# Side-chain replacements in an antibody Fv directed at a ParE-like toxin

A helical glutamine, flanked by hydrophobic side chains and lying between basic and acidic stretches, marked the site on the target, a ParE-like toxin domain-containing protein of a bacterial type II toxin-antitoxin system.

Target sequence: MYEIRFTGAAGKYLKKVKEKGLRKAFQSALEEISSDPYIGELKTGDLAGVYCYNVYYSQTNYELAYKIYEEDGQMAVVILAGTRENFYNELKRYMK

Starting Fv: VH: EVQLVQSGAEVKKPGASVKVSCKASGYTFTLYYMHWVRQAPGQGLEWIGYIKPKTGPTTYRRKFQGRVTMTADTSTSTVYMELSSLRSEDTAVYYCARGIYRYLSSPFEYWGQGTLVTVSS VL: DVQVTQSPSSLSASVGDRVTITCRSSQSRNLLGDSLMVSWYLHKPGKAPQLLIYETDNRASGVPDRFSGSGSGTDFTLTISSLQPEDFATYYCQQSYMFITTFGQGTKVEIK

This is the structural model for those sequences.
Amino acid sequence: MYEIRFTGAAGKYLKKVKEKGLRKAFQSALEEISSDPYIGELKTGDLAGVYCYNVYYSQTNYELAYKIYEEDGQMAVVILAGTRENFYNELKRYMK
Amino acid sequence: EVQLVQSGAEVKKPGASVKVSCKASGYTFTLYYMHWVRQAPGQGLEWIGYIKPKTGPTTYRRKFQGRVTMTADTSTSTVYMELSSLRSEDTAVYYCARGIYRYLSSPFEYWGQGTLVTVSS
Amino acid sequence: DVQVTQSPSSLSASVGDRVTITCRSSQSRNLLGDSLMVSWYLHKPGKAPQLLIYETDNRASGVPDRFSGSGSGTDFTLTISSLQPEDFATYYCQQSYMFITTFGQGTKVEIK
């Protein structure tokens, strides 16, 4: 089991999600990542080392971006969450 | 209509392995997790683990780690659970179960009929 | 792992009785800080378990009104308002935390 941690940006976005169904969808995705974080899509180029996991809910695509740490107690750090609009541009900016 | 149909009863000796099947119908097989739960005689329900068909993530309760393997065949919509190094304590009815929702921590609305596995010398 | 403890382990009751079963969990909140919920199942020998209550207080499809669930935090209750002959069975609460599913040890409801 991988410990899940959040950056400030990811935590703020997820706190703002009010709809119970969407919160459950995000919770489920985080549990899936905790169980096996390699289910996400490994990114390349400017985003090398970042995994992205799509959360499809009510006909909308949401994304979770995270990094995997295998040393000293396995962990996944969620660095961004949001809808697909501008998500990857914001993620690139965050990774600088 | 969702149906989960399991393979028939098995009698095994200690140290052997058993492979139980669960054939799913009435829904899109690859979108839902399949869980396995057992009940030994005189005992309560015990969760074993889950598999997500096609993509393949599996997780097993720690006590079964190393002895259980779950696989799926998407062409036949069938999940398999194999339990190795059988002991008499593994005598139980084994159930497959699917949740209400597509996501992992979901209540189990659909159950197979159960498969009795008897381990005796 | 989450620990889930039911009380009582067994009880004897008559048709028409009100029955209360409790479930206590060692965890109260998920990764997002939302309250964890429980499900309740009915199980009879030779049959598959049947979902009665999900998300603490929602009756599953086809479940009679005499079954109700309640609770919050770490303490949850299943109530059968007027026990019927078909309700003599073993009842399980279940909670999932961090992809691990845990059942309580069960409560056997027997005819007096």
């Amino acid at each position: 089991m991988y410990e899940i941690r959040f950056t400030g940006a990811a935590g703020k976005y997820l706190k703002k999600v009010k709809e119970k169904g969407l919160r459950k969808a995000f919770q489920s995705a985080l549990e899936e990542i905790s169980s096996d974080p390699y289910i996400g899509e490994l990114k390349t180029g400017d985003l090398a080392g970042v995994y992205c996991y799509n959360v499809y809910y009510s006909q909308t695509n949401y994304e979770l971006a995270y990094k995997i740490y295998e040393e000293d107690g396995q962990m996944a750090v969620v660095i961004l969450a949001g809808t697909r609009e501008n998500f990857y541009n914001e993620l690139k900016r965050y990774m600088k | 209509e969702v149906q989960l149909v399991q393979s028939g009863a098995e009698v095994k000796k200690p140290g052997a392995s058993v492979k139980v099947s669960c054939k799913a119908s009435g829904y899109t097989f690859t979108l839902y997790y399949m869980h396995w739960v057992r009940q030994a005689p005189g005992q309560g329900l015990e969760w074993i683990g889950y598999i997500k068909p096609k993509t393949g993530p599996t997780t097993y309760r720690r006590k079964f780690q190393g002895r259980v393997t779950m696989t799926a065949d998407t062409s036949t919509s069938t999940v398999y659970m194999e339990l190795s190094s059988l002991r008499s304590e593994d005598t139980a009815v084994y159930y497959c179960a699917r949740g209400i929702y597509r996501y992992l921590s979901s209540p189990f609305e659909y159950w197979g009929q159960g498969t009795l596995v008897t381990v005796s010398s | 792992d989450v620990q889930v403890t039911q009380s009582p382990s067994s009880l004897s009751a008559s048709v028409g009785d009100r029955v209360t079963i409790t479930c206590r969990s060692s965890q109260s909140r998920n990764l997002l800080g939302d309250s964890l919920m429980v499900s309740w199942y009915l199980h009879k020998p030779g049959k598959a378990p049947q979902l009665l209550i999900y998300e603490t207080d929602n009756r599953a499809s086809g479940v009679p009104d005499r079954f109700s669930g309640s609770g919050s935090g770490t303490d949850f209750t299943l109530t059968i308002s007027s026990l019927q002959p078909e309700d003599f069975a073993t009842y399980y609460c279940q909670q999932s935390y961090m992809f691990i599913t845990t059942f309580g040890q069960g409560t056997k409801v027997e005819i007096k």

All structures and effects on binding were computed, not measured. Numbering is sequential along each chain, and binder residues are labelled heavy or light. Each round began from, and was compared with, the best design so far, called the parent.

## Round 1: heavy L104V + light L31E

The predicted interaction suffered with heavy L104V + light L31E. In the parent, heavy L104 (CDR-H3) touched target E32 and formed a backbone hydrogen bond with S28, while light L31 (CDR-L1) lay against target I4, Q27 and L30. The variant could not be placed reliably. A carboxylate may have been costly among hydrophobic neighbours, but neither replacement was tested alone.

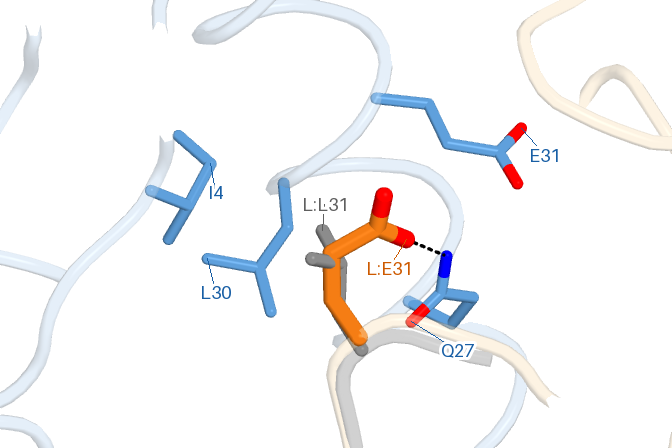
Light L31E, with the old side chain gray, the new one orange and target I4, Q27, L30 and E31 blue. Throughout, dashed lines are the polar contacts of just the one model drawn; the text counts only contacts that most of the models share.

## Round 2: light M98F

With light M98F, the complex was expected to be less stable. The CDR-L3 methionine had rested against target M1. A rigid ring may have fitted less readily than a flexible chain, although no dependable structure emerged to show this.

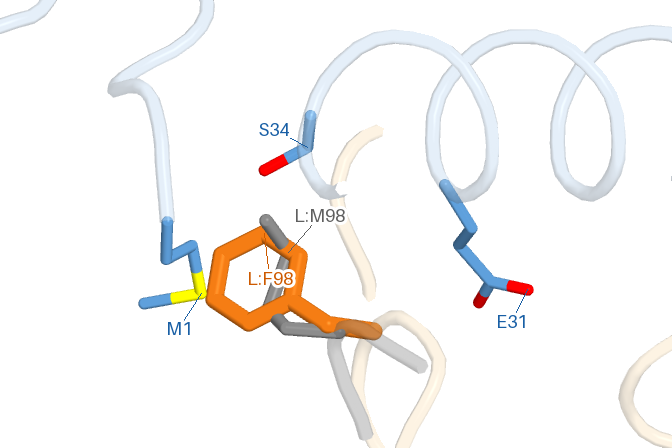
Light M98F with target M1, E31 and S34.

## Round 3: light D34Y

The outcome of light D34Y was a predicted loss of binding. The CDR-L1 aspartate had formed a salt bridge with target R23. The variant's geometry was uncertain, but neutral tyrosine could not supply that charge pairing, which probably contributed.

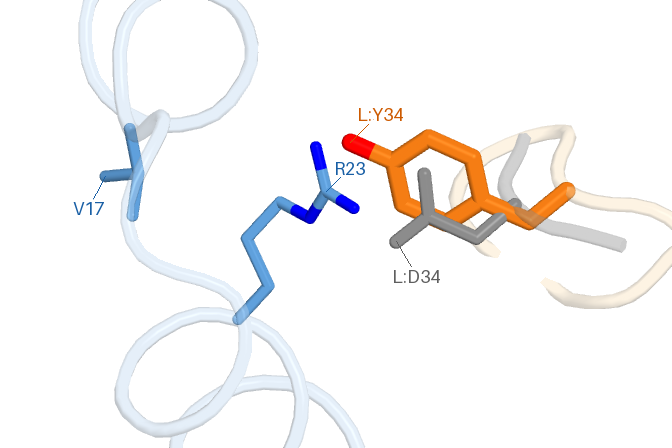
Light D34Y with target V17 and R23.

## Round 4: light N30G

Light N30G weakened the modelled interaction. The asparagine had leaned on target Q27, and the variant had no well-defined placement. Glycine removed that side chain and may also have loosened CDR-L1.

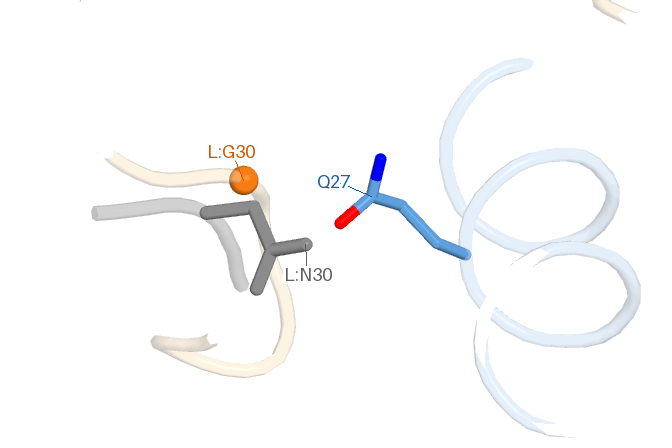
Light N30G with target Q27.

## Round 5: light L31I

Once the binder acquired light L31I, the complex was predicted to be more stable, and the variant became the parent. Isoleucine kept the packing against target I4, Q27 and L30 and also reached E31, although the backbone hydrogen bond to Q27 was absent. Elsewhere, light E55 gained a salt bridge to target K20, and light D34 lost its packing against target R23. Branching nearer the backbone may have suited this patch while preserving hydrophobic character.

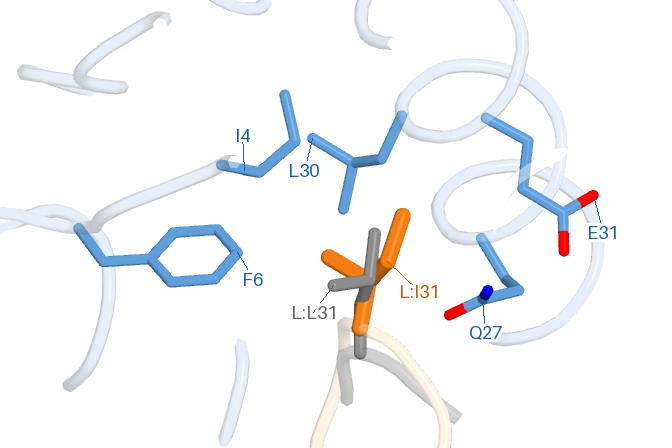
Light L31I with target I4, F6, Q27, L30 and E31.

## Round 6: light L32D

Light L32D brought a large loss of computed binding. The CDR-L1 leucine had nestled among target L14, R23, F26, Q27 and L30. No trustworthy arrangement was found for the variant. Aspartate probably paid heavily for shedding water in these largely nonpolar surroundings.

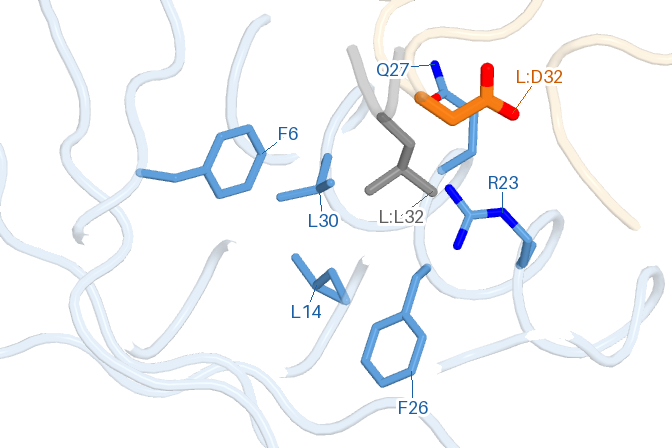
Light L32D laid onto the parent's pose, with target F6, L14, R23, F26, Q27 and L30.

## Round 7: heavy P57R + light F99L

The predicted interaction benefited from heavy P57R + light F99L, and both were carried forward. Heavy P57 (CDR-H2) had lacked a consistent contact, whereas arginine formed a salt bridge with target D36 and lay against I39. Light F99 (CDR-L3) had covered target M1, E31, S34 and S35; leucine met E31 and E32. Hydrogen bonds from heavy T59 and S105 to target S35 and E31, respectively, disappeared. The new charge pair plausibly helped, but the two contributions were not separated.

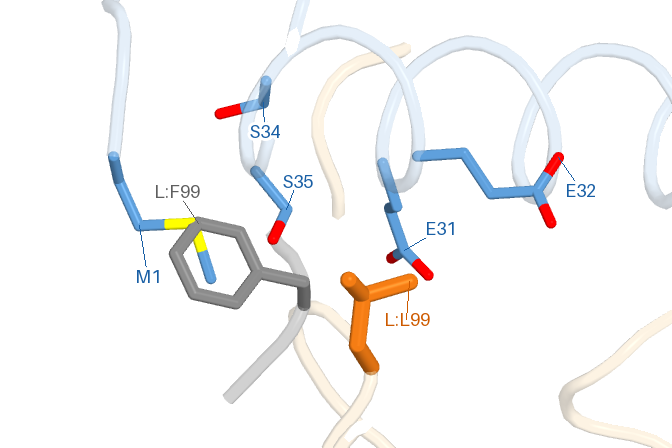
Light F99L with target M1, E31, E32, S34 and S35.

## Round 8: light D34E

A binder carrying light D34E was expected to form a less stable complex. Glutamate retained both the packing and the salt bridge with target R23, so the contacts did not explain the decline. Its extra methylene may have made the pairing less favorable.

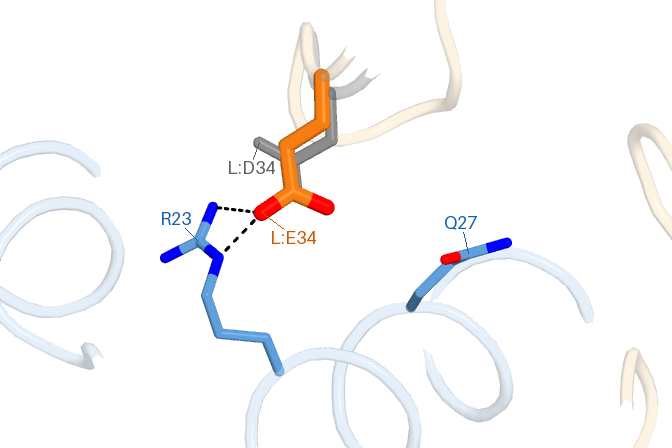
Light D34E with target R23 and Q27.

## Round 9: light L99G

Light L99G produced no real change in predicted binding, and the parent was retained. Leucine had contacted target E31 and E32, whereas glycine only grazed E31. Among other shifts, heavy S105 regained its hydrogen bond to target E31, and light L32 lost its backbone bond to target Q27. Either the leucine contributed little or the rearrangements offset its removal.

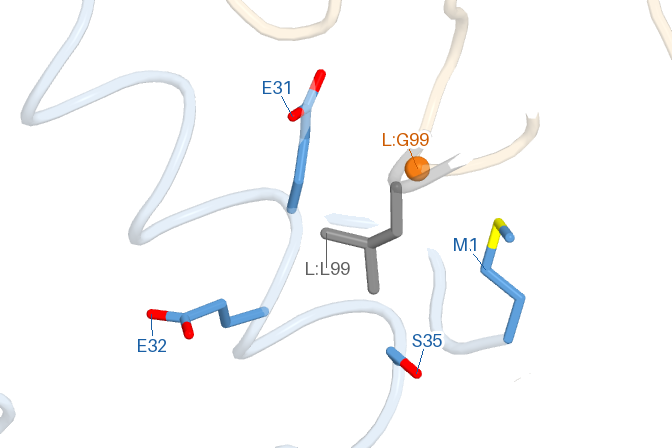
Light L99G with target M1, E31, E32 and S35.

## Round 10: light L32K

The modelled interaction suffered severely with light L32K. Leucine had fitted against target L14, R23, Q27 and L30, and the variant could not be positioned with confidence. Since both charges fared badly here, loss of hydrophobic packing was the likeliest common cause.

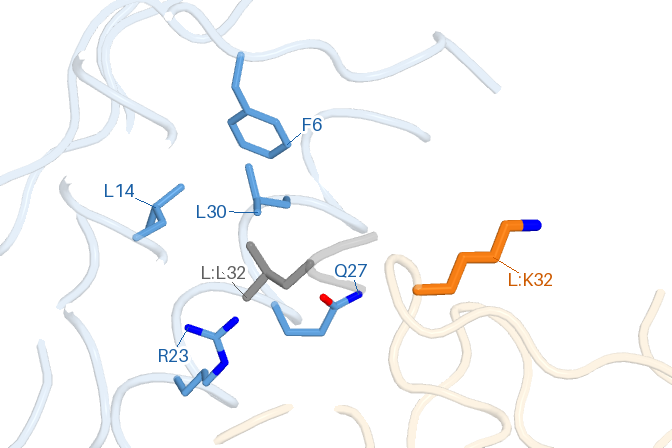
Light L32K laid onto the parent's pose, with target F6, L14, R23, Q27 and L30.

## Round 11: heavy Y103R

With heavy Y103R, the complex was computed to be less stable. The CDR-H3 tyrosine had rested on target K24. Arginine touched both K24 and S28, but brought its positive charge close to that lysine. Repulsion probably outweighed the added packing.

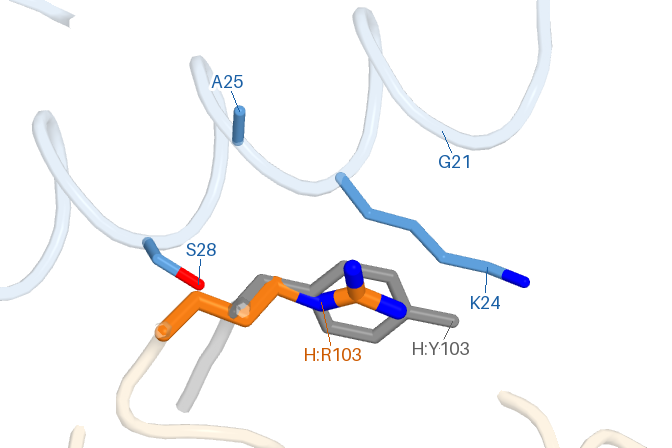
Heavy Y103R with target G21, K24, A25 and S28.

## Round 12: light D34R

The result of light D34R was a large predicted loss of binding. The salt bridge to target R23 gave way to two neighbouring positive charges. Light I31 also lost contact with target F6, and light L32 with target L14 and R23, suggesting that repulsion disturbed the adjoining hydrophobic contacts.

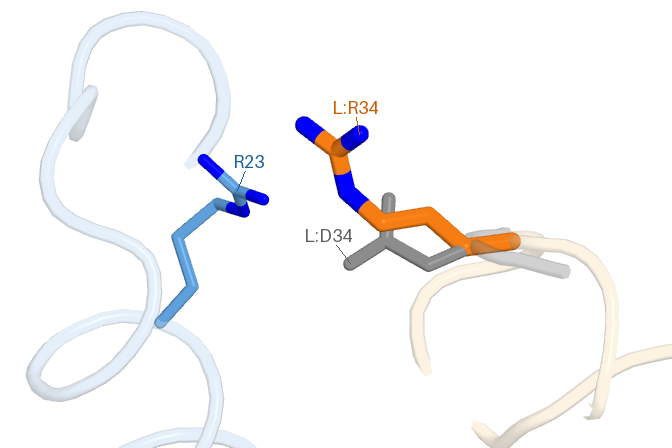
Light D34R with target R23.

## Round 13: heavy Y103F

Heavy Y103F strengthened the predicted interaction and entered the parent. Tyrosine had contacted only target K24, whereas phenylalanine lay across K24, A25 and S28. Heavy Y101, R102 and L104 gained contacts with target Y57, Y56 and E32, respectively, although light L32 lost target R23. Removing the hydroxyl may have let CDR-H3 settle closer to the target.

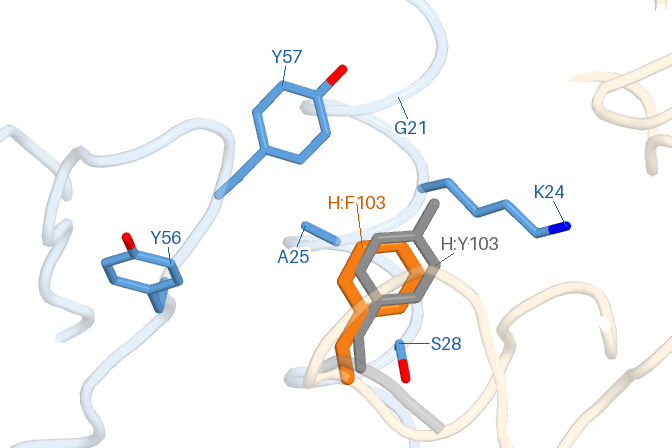
Heavy Y103F, with the old binder laid onto the new pose, beside target G21, K24, A25, S28, Y56 and Y57.

## Round 14: heavy S105P

On acquiring heavy S105P, the binder was expected to form a far less stable complex. Serine had made a backbone hydrogen bond to target S28; proline made no lasting contact. Heavy Y101, R102 and F103 lost target Y57, Y56 and S28, respectively, despite some light-chain gains. Proline lacks an amide hydrogen and restricts the backbone, so it probably reshaped the loop.

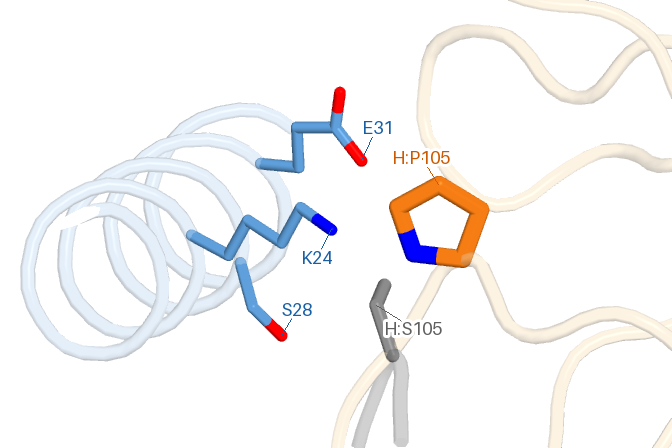
Heavy S105P with target K24, S28 and E31.

## Round 15: heavy P107W

Heavy P107W led to a steep loss of computed binding. The proline had only brushed target K24, and the variant gave no reliable structure, so direct contacts explained little. Proline may have supported the shape of CDR-H3, or tryptophan may have been too bulky.

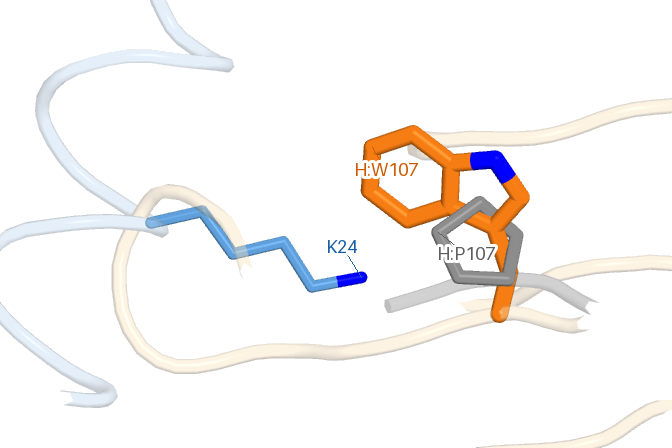
Heavy P107W laid onto the parent's pose, with target K24.

## Round 16: heavy Y101M + light M37Q

The predicted interaction suffered greatly with heavy Y101M + light M37Q. Heavy Y101 had met target Y57, and light M37 (CDR-L1) target K20; neither new residue held a steady contact. The binder shifted, and although light N30 gained a hydrogen bond to target Q27, CDR-H3 lost contacts with target S28 and E32. Either original residue, or both, may have steadied the orientation.

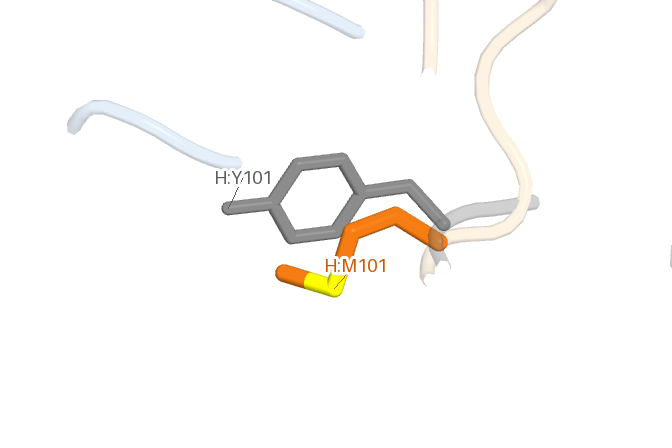
Heavy Y101M, with the old binder laid onto the new pose and no target residue close enough to draw.

## Round 17: light Y97H

With light Y97H, the modelled complex was about as stable as before, and the parent was kept. Both rings at this CDR-L3 position merely skimmed target E31, consistent with a peripheral role. Light L32 regained contact with target R23 without evident benefit.

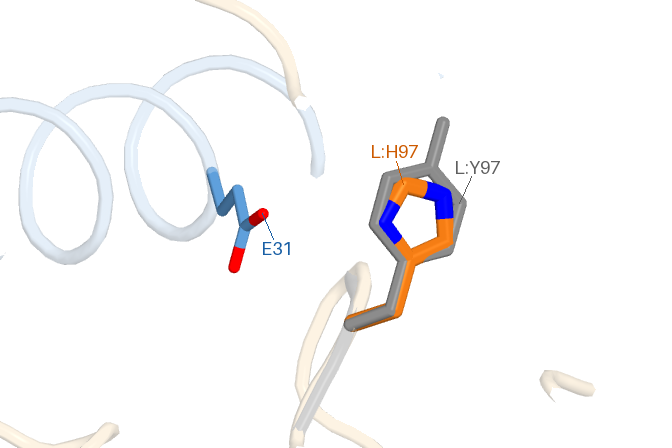
Light Y97H with target E31.

## Heavy P57R + heavy Y103F + light L31I + light F99L

The best design arose in round 13 and was predicted to bind far better than the starting Fv.

Its sequence: VH: EVQLVQSGAEVKKPGASVKVSCKASGYTFTLYYMHWVRQAPGQGLEWIGYIKPKTGRTTYRRKFQGRVTMTADTSTSTVYMELSSLRSEDTAVYYCARGIYRFLSSPFEYWGQGTLVTVSS VL: DVQVTQSPSSLSASVGDRVTITCRSSQSRNILGDSLMVSWYLHKPGKAPQLLIYETDNRASGVPDRFSGSGSGTDFTLTISSLQPEDFATYYCQQSYMLITTFGQGTKVEIK

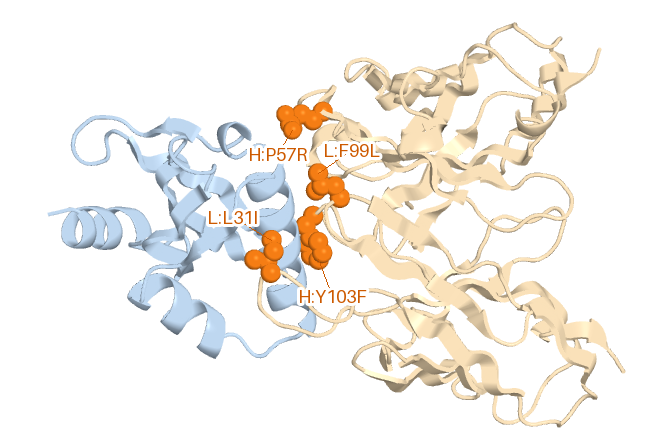
The final complex, with the target pale blue, the binder pale orange and side chains differing from the start as orange spheres.

The predictions favored an interface carried by CDR-L1 and CDR-H3. In CDR-L1, they preferred aliphatic residues: light I31 against target I4, F6 and L30, and light L32 against target L14, F26 and L30. Both formed backbone hydrogen bonds with target Q27, which light N30 also touched. Opposite target R23, aspartate at light 34 did better than glutamate, tyrosine or arginine.

In CDR-H3, the models favored phenylalanine at heavy 103 over target K24, A25 and S28, and a backbone at heavy 104 and 105 able to hydrogen-bond with target S28. Heavy R57 paired with target D36, although its predicted benefit was seen only together with light L99. Light 97 tolerated histidine, and light 99 glycine.

The predictions argued against charge at light 32, positive residues facing target R23 or K24, glycine at light 30, phenylalanine at light 98, proline at heavy 105 and tryptophan in place of heavy P107. Heavy Y101M + light M37Q and heavy L104V + light L31E were disfavored as pairs.